Questions and answers on a nanobody against a bacterial CARD domain-containing protein

The target is a CARD domain-containing protein from Bacteria, and the binder is a nanobody; both are numbered sequentially along the chains shown.

Target sequence: MEQREIELIEQLVGQDSEINALWNQHNEFKKLIDKMEAKSYLSDTETQEVKELKKKKLAGKTKLQALLDKHK

Starting nanobody: QVQLVESGGGLVQAGGSLRLSCAASGFTDSISVMAWYRQAPGKEREWVAAIRVGSGTPRYADSVKGRFTISRDNAKNTVYLQMNSLKPEDTAVYYCNVVTRDEDGFFENYWGQGTQVTVSA

Backbone model:
């Protein structure tokens, strides 16, 4: 997420509960992905879990960006 | 314990001025934005003004531009709203809002109890 987008989210979290929820979800997925990718290796199951988390993170980011575009 | 205490509300005639204050205390995360919202009877709460703590950059809703000024005390976590040229449609409960950002990038909203502003014709 670009700094300008983060600043817009910051302005809008008090006004828009969906933006607030999507931003917090984005950070939660990022935190989970970073934790798993810091491991020295991942099992086949863990590798698939990371891929699924990345898909969910991208879907949430896309929706968040669409909401932000309404305020640009 | 996090506390937001608004003050400065009251009854004023149209064309008059009021200055709202909000003192923020008890925060352990970094405060990133301080803002004012208002809610008139039978309406949804609406954003009025905000100030970014780091840069001091103010932003305003179109309905209040040129009449309201948001500012912050450099030494304290206290935000002010100077309201000039008040109109009856400015009548509302005014809420202080603080946005924090933690180490992981999560935003959290905190709200005060509100202060009544009444503008008579």
């Amino acid at each position: 997420m670009e700094q300008r987008e983060i600043e817009l989210i910051e302005q809008l979290v008090g006004q828009d509960s969906e933006i607030n929820a999507l931003w917090n979800q984005h950070n939660e997925f990022k935190k989970l992905i970073d934790k798993m990718e810091a491991k020295s290796y991942l099992s086949d199951t863990e590798t698939q879990e990371v891929k699924e988390l990345k898909k969910k993170k991208l879907a949430g980011k896309t929706k968040l960006q669409a909401l932000l575009d309404k305020h640009k | 314990q996090v506390q937001l205490v608004e003050s400065g509300g009251g009854l004023v005639q149209a064309g008059g001025s009021l200055r709202l204050s909000c003192a923020a205390s008890g925060f352990t995360d970094s405060i990133s934005v301080m803002a004012w919202y208002r809610q008139a009877p039978g309406k949804e709460r609406e954003w009025v003004a905000a100030i970014r703590v780091g840069s001091g950059t103010p932003r305003y809703a179109d309905s209040v531009k040129g009449r309201f000024t948001i500012s912050r005390d450099n030494a304290k976590n206290t935000v002010y709203l100077q309201m000039n040229s008040l109109k009856p449609e400015d009548t509302a409960v005014y809420y202080c809002n603080v946005v924090t950002r933690d180490e992981d990038g999560f935003f959290e909203n905190y709200w005060g109890q509100g202060t009544q502003v009444t503008v008579s014709a």

Every structure here is a computed model, and whether a change helps or hurts binding is likewise a computational prediction that no experiment has confirmed.

What happens if the binder takes R52Y + F107Q? In the starting design, R52 in CDR2 packs against the target's E7 and forms salt bridges with E7 and E10. F107 in CDR3 packs against the target's I9, E10, V13 and W23.

This candidate comes out behind in the prediction, so the starting design remains the running best. The model gives no reliable placement for Y52 or Q107, so their contacts can't be read. A likely reason is that Q107 puts a polar side chain where a greasy one met V13 and W23, though the pair leaves the share of R52Y unknown.

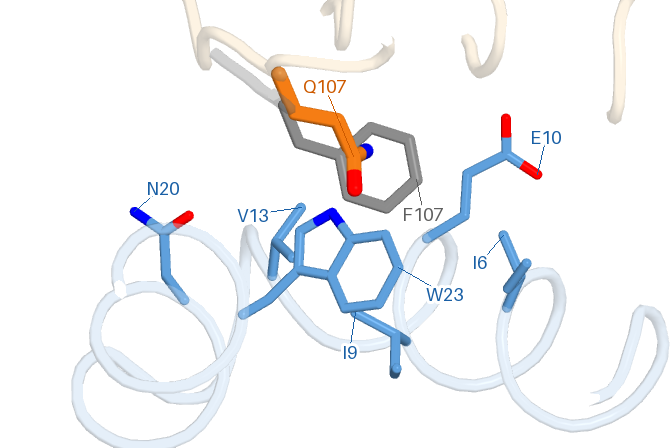
F107Q laid onto the earlier design's pose, with the old side chain in gray, the new one in orange, and the target's I6, I9, E10, V13, N20 and W23 in blue. Only one of the repeated predictions is pictured each time, with dashes for its possible hydrogen bonds; the description keeps to bonds found in a majority of the models.

Does R52N + D104F do better? R52 is still the arginine that pairs with the target's E7 and E10. D104, in CDR3, packs against the target's K31 and makes a salt bridge with it.

In the prediction this one also comes out behind, and the running best is unchanged. Neither new side chain has a dependable modelled position. The inference is that D104F hurts by removing a negative charge that faced a lysine; what R52N contributes can't be separated from it.

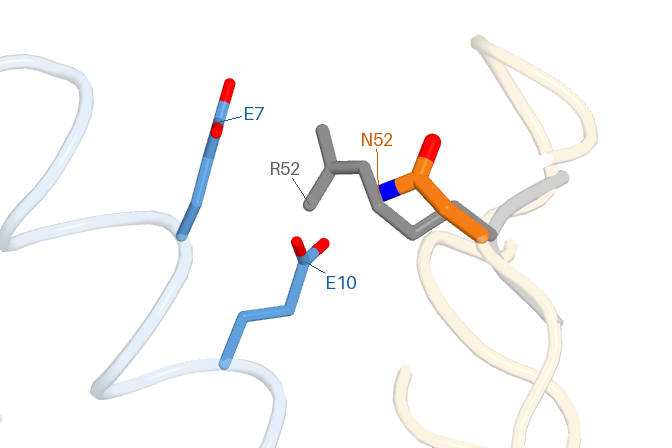
R52N laid onto the earlier design's pose, with the target's E7 and E10.

What if position 52 alone changes, by R52S? The long, positively charged arginine, with its salt bridges to the target's E7 and E10, gives way to a short, neutral, polar side chain.

The candidate comes out ahead in the prediction and becomes the running best. S52 now hydrogen-bonds to the target's E10 and Q11. A small polar group can evidently still be satisfied here in the model, but the contacts don't explain why giving up two salt bridges should be a gain.

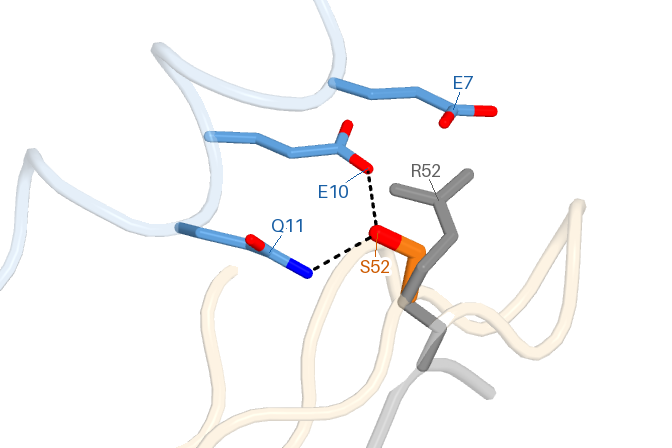
R52S, with the target's E7, E10 and Q11.

Can S32N + I51L improve on that? S32 in CDR1 hydrogen-bonds to the target's E10. I51, in CDR2, has no steady contact with the target.

It comes out behind in the prediction, and the running best keeps S32 and I51. The modelled placement is too uncertain to show what N32 or L51 touches. Asparagine is bulkier than serine and may fit less easily beside E10, but that is only an inference, and the two substitutions were not tried apart.

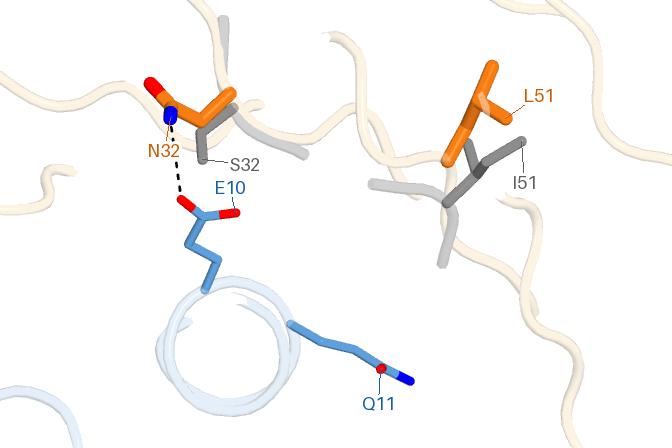
S32N and I51L, with the target's E10 and Q11.

What does D104H + F106Y do? D104 holds its salt bridge to the target's K31, while its CDR3 neighbor F106 packs against the target's N24, N27 and E28.

The prediction places this candidate behind, so both original residues stay. No trustworthy contacts can be assigned to H104 or Y106. Histidine lacks the negative charge that aspartate offers K31, which probably accounts for some of the loss; the effect of the hydroxyl added by F106Y isn't isolated.

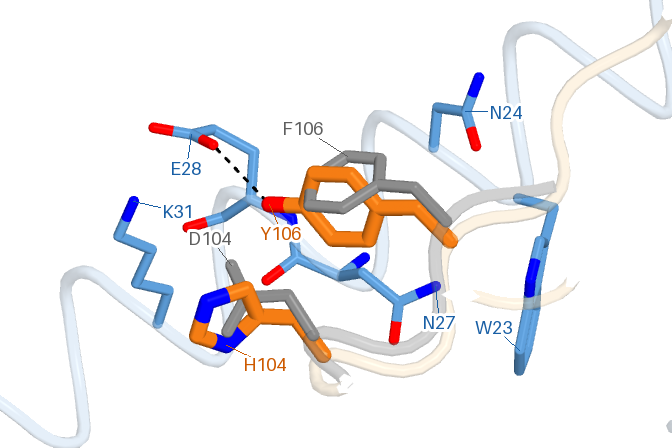
F106Y and D104H, with the target's W23, N24, N27, E28 and K31.

How does A50T + F107L fare? A50 in CDR2 makes only a marginal contact with the target's Q11. F107 still packs against the target's I9, E10, V13 and W23.

Far ahead, in the prediction, and both substitutions are carried forward. T50 now packs against Q11. L107 keeps E10, V13 and W23 but loses I9, and its backbone hydrogen-bonds to N24. Elsewhere, the binder's R101 gains a salt bridge with E10, while S32 loses its hydrogen bond there. Leucine stays greasy while being smaller than phenylalanine, which may suit this patch, but the gain belongs to the pair.

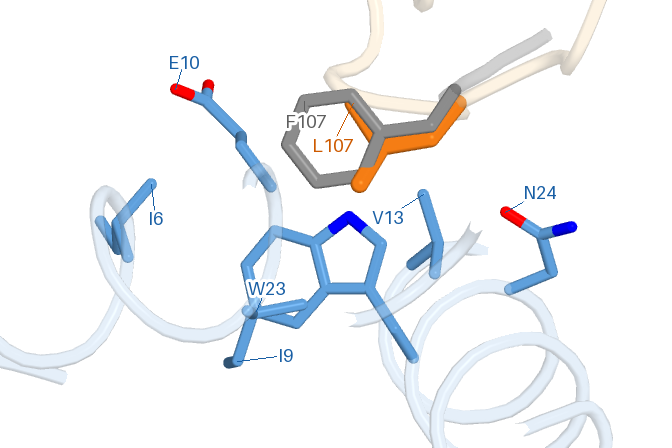
F107L, with the target's I6, I9, E10, V13, W23 and N24.

Next, what of S32A + G105A? S32 now only packs against the target's E10. G105, in CDR3, hydrogen-bonds through its backbone to the target's W23 and N27.

This candidate comes out ahead in the prediction and is the new running best. A32 still packs against E10, and A105 keeps its backbone hydrogen bond to W23 but not the one to N27. Since the serine's hydroxyl had no hydrogen bond left to lose, removing it may cost little. The listed contacts don't show where the improvement comes from.

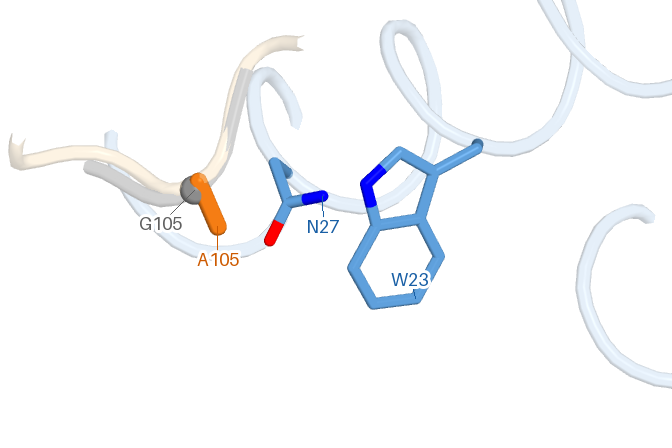
G105A, with the target's W23 and N27.

Would L107Q + N109D be tolerated? L107 packs against the target's E10, V13 and W23, with a backbone hydrogen bond to N24. N109, also in CDR3, packs against V13, and its side chain hydrogen-bonds to V13's backbone.

It comes out far behind in the prediction, and the running best stands. The model no longer places either new residue with confidence. Swapping a greasy side chain for a polar one beside V13 and W23 is a plausible cause, though N109D, which adds a negative charge, may share the blame.

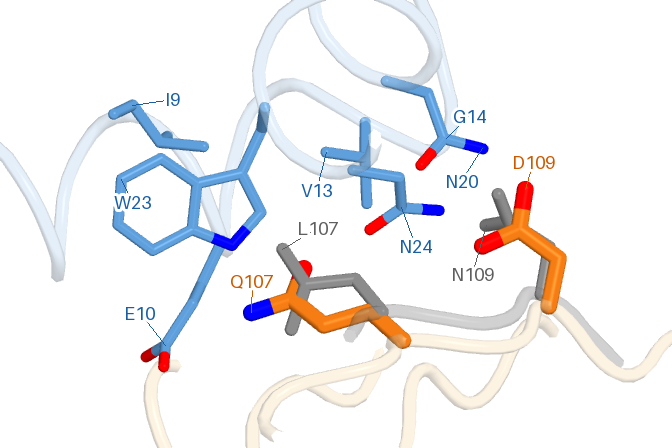
L107Q and N109D laid onto the earlier design's pose, with the target's I9, E10, V13, G14, N20, W23 and N24.

What about F106I + E108Y? F106 packs against the target's N24, N27 and E28. E108, two positions along in CDR3, has no steady contact with the target.

The prediction puts this candidate ahead, and it becomes the running best. I106 packs against N24 alone, and Y108 still has no steady contact. With fewer contacts rather than more, the model offers no clear explanation, and the pair doesn't reveal which substitution matters.

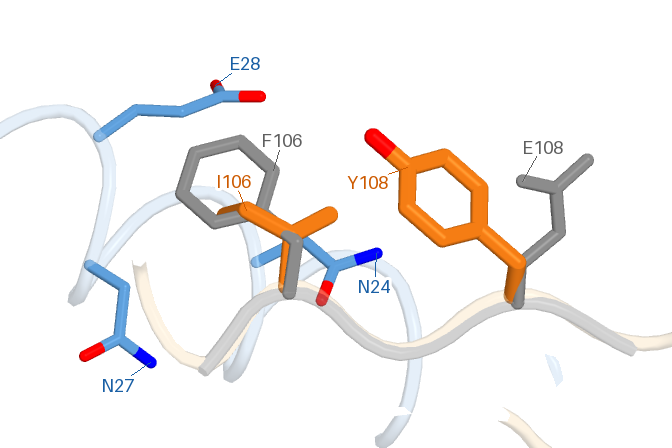
F106I and E108Y, with the target's N24, N27 and E28.

What follows from S52D + L107A? S52 now hydrogen-bonds to the target's E7 and Q11 and packs against E7. L107 still covers the target's E10, V13 and W23.

This comes out far behind in the prediction; S52 and L107 are kept. Neither D52 nor A107 can be placed reliably. Aspartate would bring a negative charge close to the acidic E7, a likely source of repulsion, but L107A also strips away greasy surface, and the two effects can't be told apart.

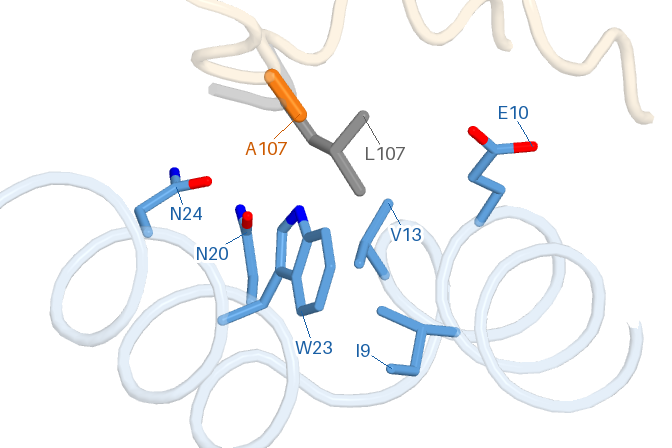
L107A laid onto the earlier design's pose, with the target's I9, E10, V13, N20, W23 and N24.

Is there room for V99R, on its own? V99 is a CDR3 residue whose small, greasy side chain packs against the target's V13.

By the prediction this candidate lands far behind, and V99 stays. R99 still packs against V13, and its side chain gains a hydrogen bond to E10's backbone; the backbone of the binder's S55 also gains one to E7. Against that, the framework residue Y37 loses its packing on the target's G14 and Q15 and its hydrogen bond to Q15's backbone. The larger, charged side chain probably disturbs its surroundings more than its new bond repays.

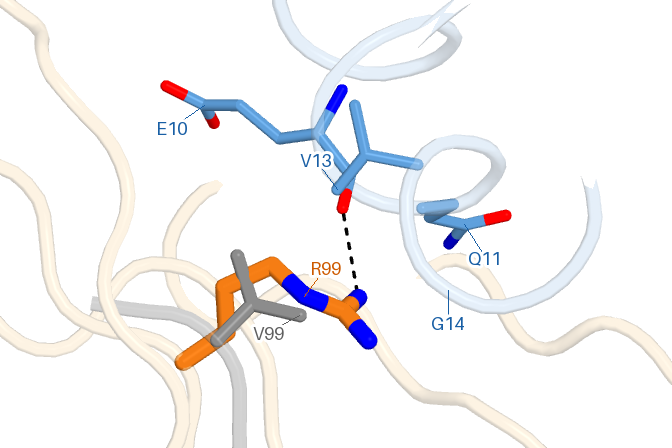
V99R, with the target's E10, Q11, V13 and G14.

How much does one methylene matter, in I106V? I106 packs against the target's N24, and valine is simply a slightly shorter greasy side chain.

Predicted binding comes out far behind, so isoleucine remains. V106 still packs against N24, with no other contact change listed, so the contacts don't explain the size of the drop. Less greasy surface is a possible reason, no more.

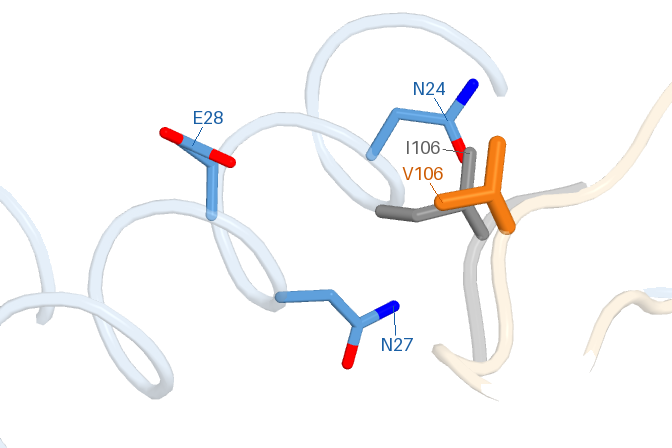
I106V, with the target's N24, N27 and E28.

And I106T, which keeps a branched shape but adds a hydroxyl? The starting point is the same: I106 packed against the target's N24.

This candidate, too, comes out far behind in the prediction, and the running best doesn't move. T106 packs against N24, and the backbone of the binder's A105 even gains a hydrogen bond to N27. That extra bond doesn't rescue the design. Threonine is smaller and more polar than isoleucine, which may be the cost.

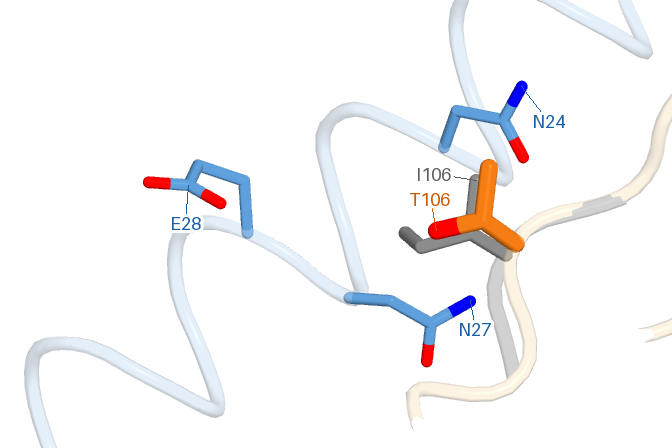
I106T, with the target's N24, N27 and E28.

Can the loop accept A105P + L107E? A105 hydrogen-bonds through its backbone to the target's W23, and L107 packs against E10, V13 and W23.

The answer in the prediction is far behind, with A105 and L107 retained. The modelled pose is too unsure for new contacts to be read. Glutamate would set a negative charge near the target's own E10 and beside greasy V13, a likely penalty; how much A105P adds is unknown.

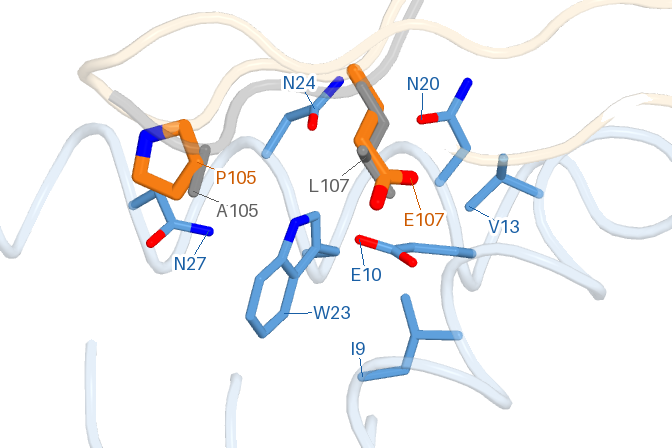
L107E and A105P laid onto the earlier design's pose, with the target's I9, E10, V13, N20, W23, N24 and N27.

Could a charge at the edge help, through N97S + I106R? N97, in CDR3, makes only slight contact with the target's G14. I106 packs against N24, with the acidic E28 in the same region.

The candidate comes out far behind in the prediction, and neither substitution is kept. R106 does pack against N24 and form a salt bridge with E28, and A105's backbone gains a hydrogen bond to N27. S97 has no steady contact, however, and the side chain of the binder's N109 loses its hydrogen bond to V13's backbone. That loss may outweigh the new salt bridge, though the pair hides which substitution causes it.

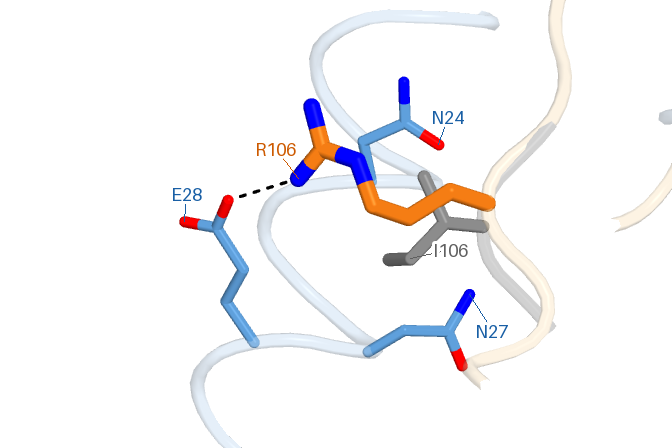
I106R, with the target's N24, N27 and E28.

What becomes of L107R + N109I? L107 packs against the target's E10, V13 and W23, and the side chain of N109 hydrogen-bonds to V13's backbone.

In the prediction it comes out far behind, leaving the running best in place. Neither R107 nor I109 has a confident modelled position. Isoleucine's side chain can't form the hydrogen bond that asparagine makes, which is a probable part of the loss, but L107R changes a central contact at the same time.

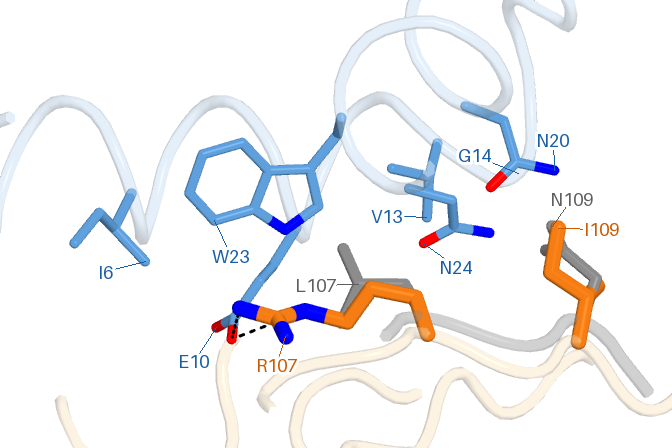
L107R and N109I, with the target's I6, E10, V13, G14, N20, W23 and N24.

Which design is the overall best? It is the one that gained F106I + E108Y, on top of R52S, A50T + F107L and S32A + G105A. It comes out far ahead of the starting design in the prediction, and its modelled interface is confident.

Final nanobody: QVQLVESGGGLVQAGGSLRLSCAASGFTDSIAVMAWYRQAPGKEREWVATISVGSGTPRYADSVKGRFTISRDNAKNTVYLQMNSLKPEDTAVYYCNVVTRDEDAILYNYWGQGTQVTVSA

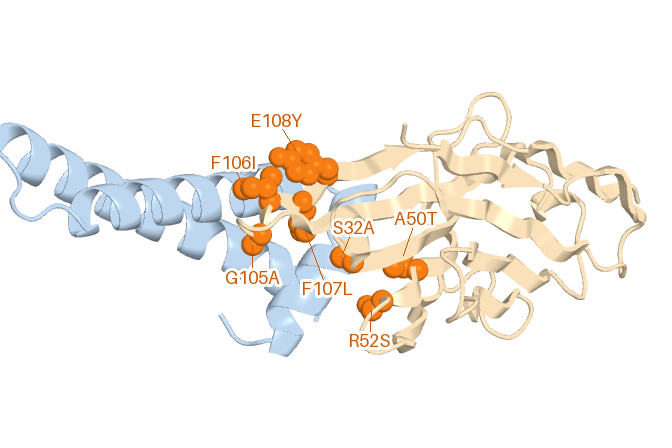
The whole final complex, with the target in pale blue, the binder in pale orange, and the side chains that differ from the start as orange spheres.

What, then, does this target want from a binder? The predictions favor a greasy, mid-sized side chain at binder position 107, against the target's E10, V13 and W23. Leucine arrived in a winning pair, while glutamine, alanine, glutamate and arginine all appeared in losing pairs, so the pattern is consistent but never isolated. Position 106 is clearer: with isoleucine in place, valine and threonine each fall far behind on their own, even though contact with N24 persists. Position 99 favors a small greasy residue against V13, since arginine alone does badly.

Around the target's acidic E7 and E10, a small polar serine at position 52 is favored over arginine, a result seen in isolation; aspartate there is best avoided, though it was tested only alongside L107A. Alanine at 32 and threonine at 50 look acceptable beside E10 and Q11, each judged only within a pair. Keeping D104 opposite K31 and N109 against V13's backbone is the safer course, because every pair that replaced either one fell behind. Finally, a new hydrogen bond or salt bridge is not enough by itself: V99R, I106T and N97S + I106R all gained one and still came out far behind in the prediction.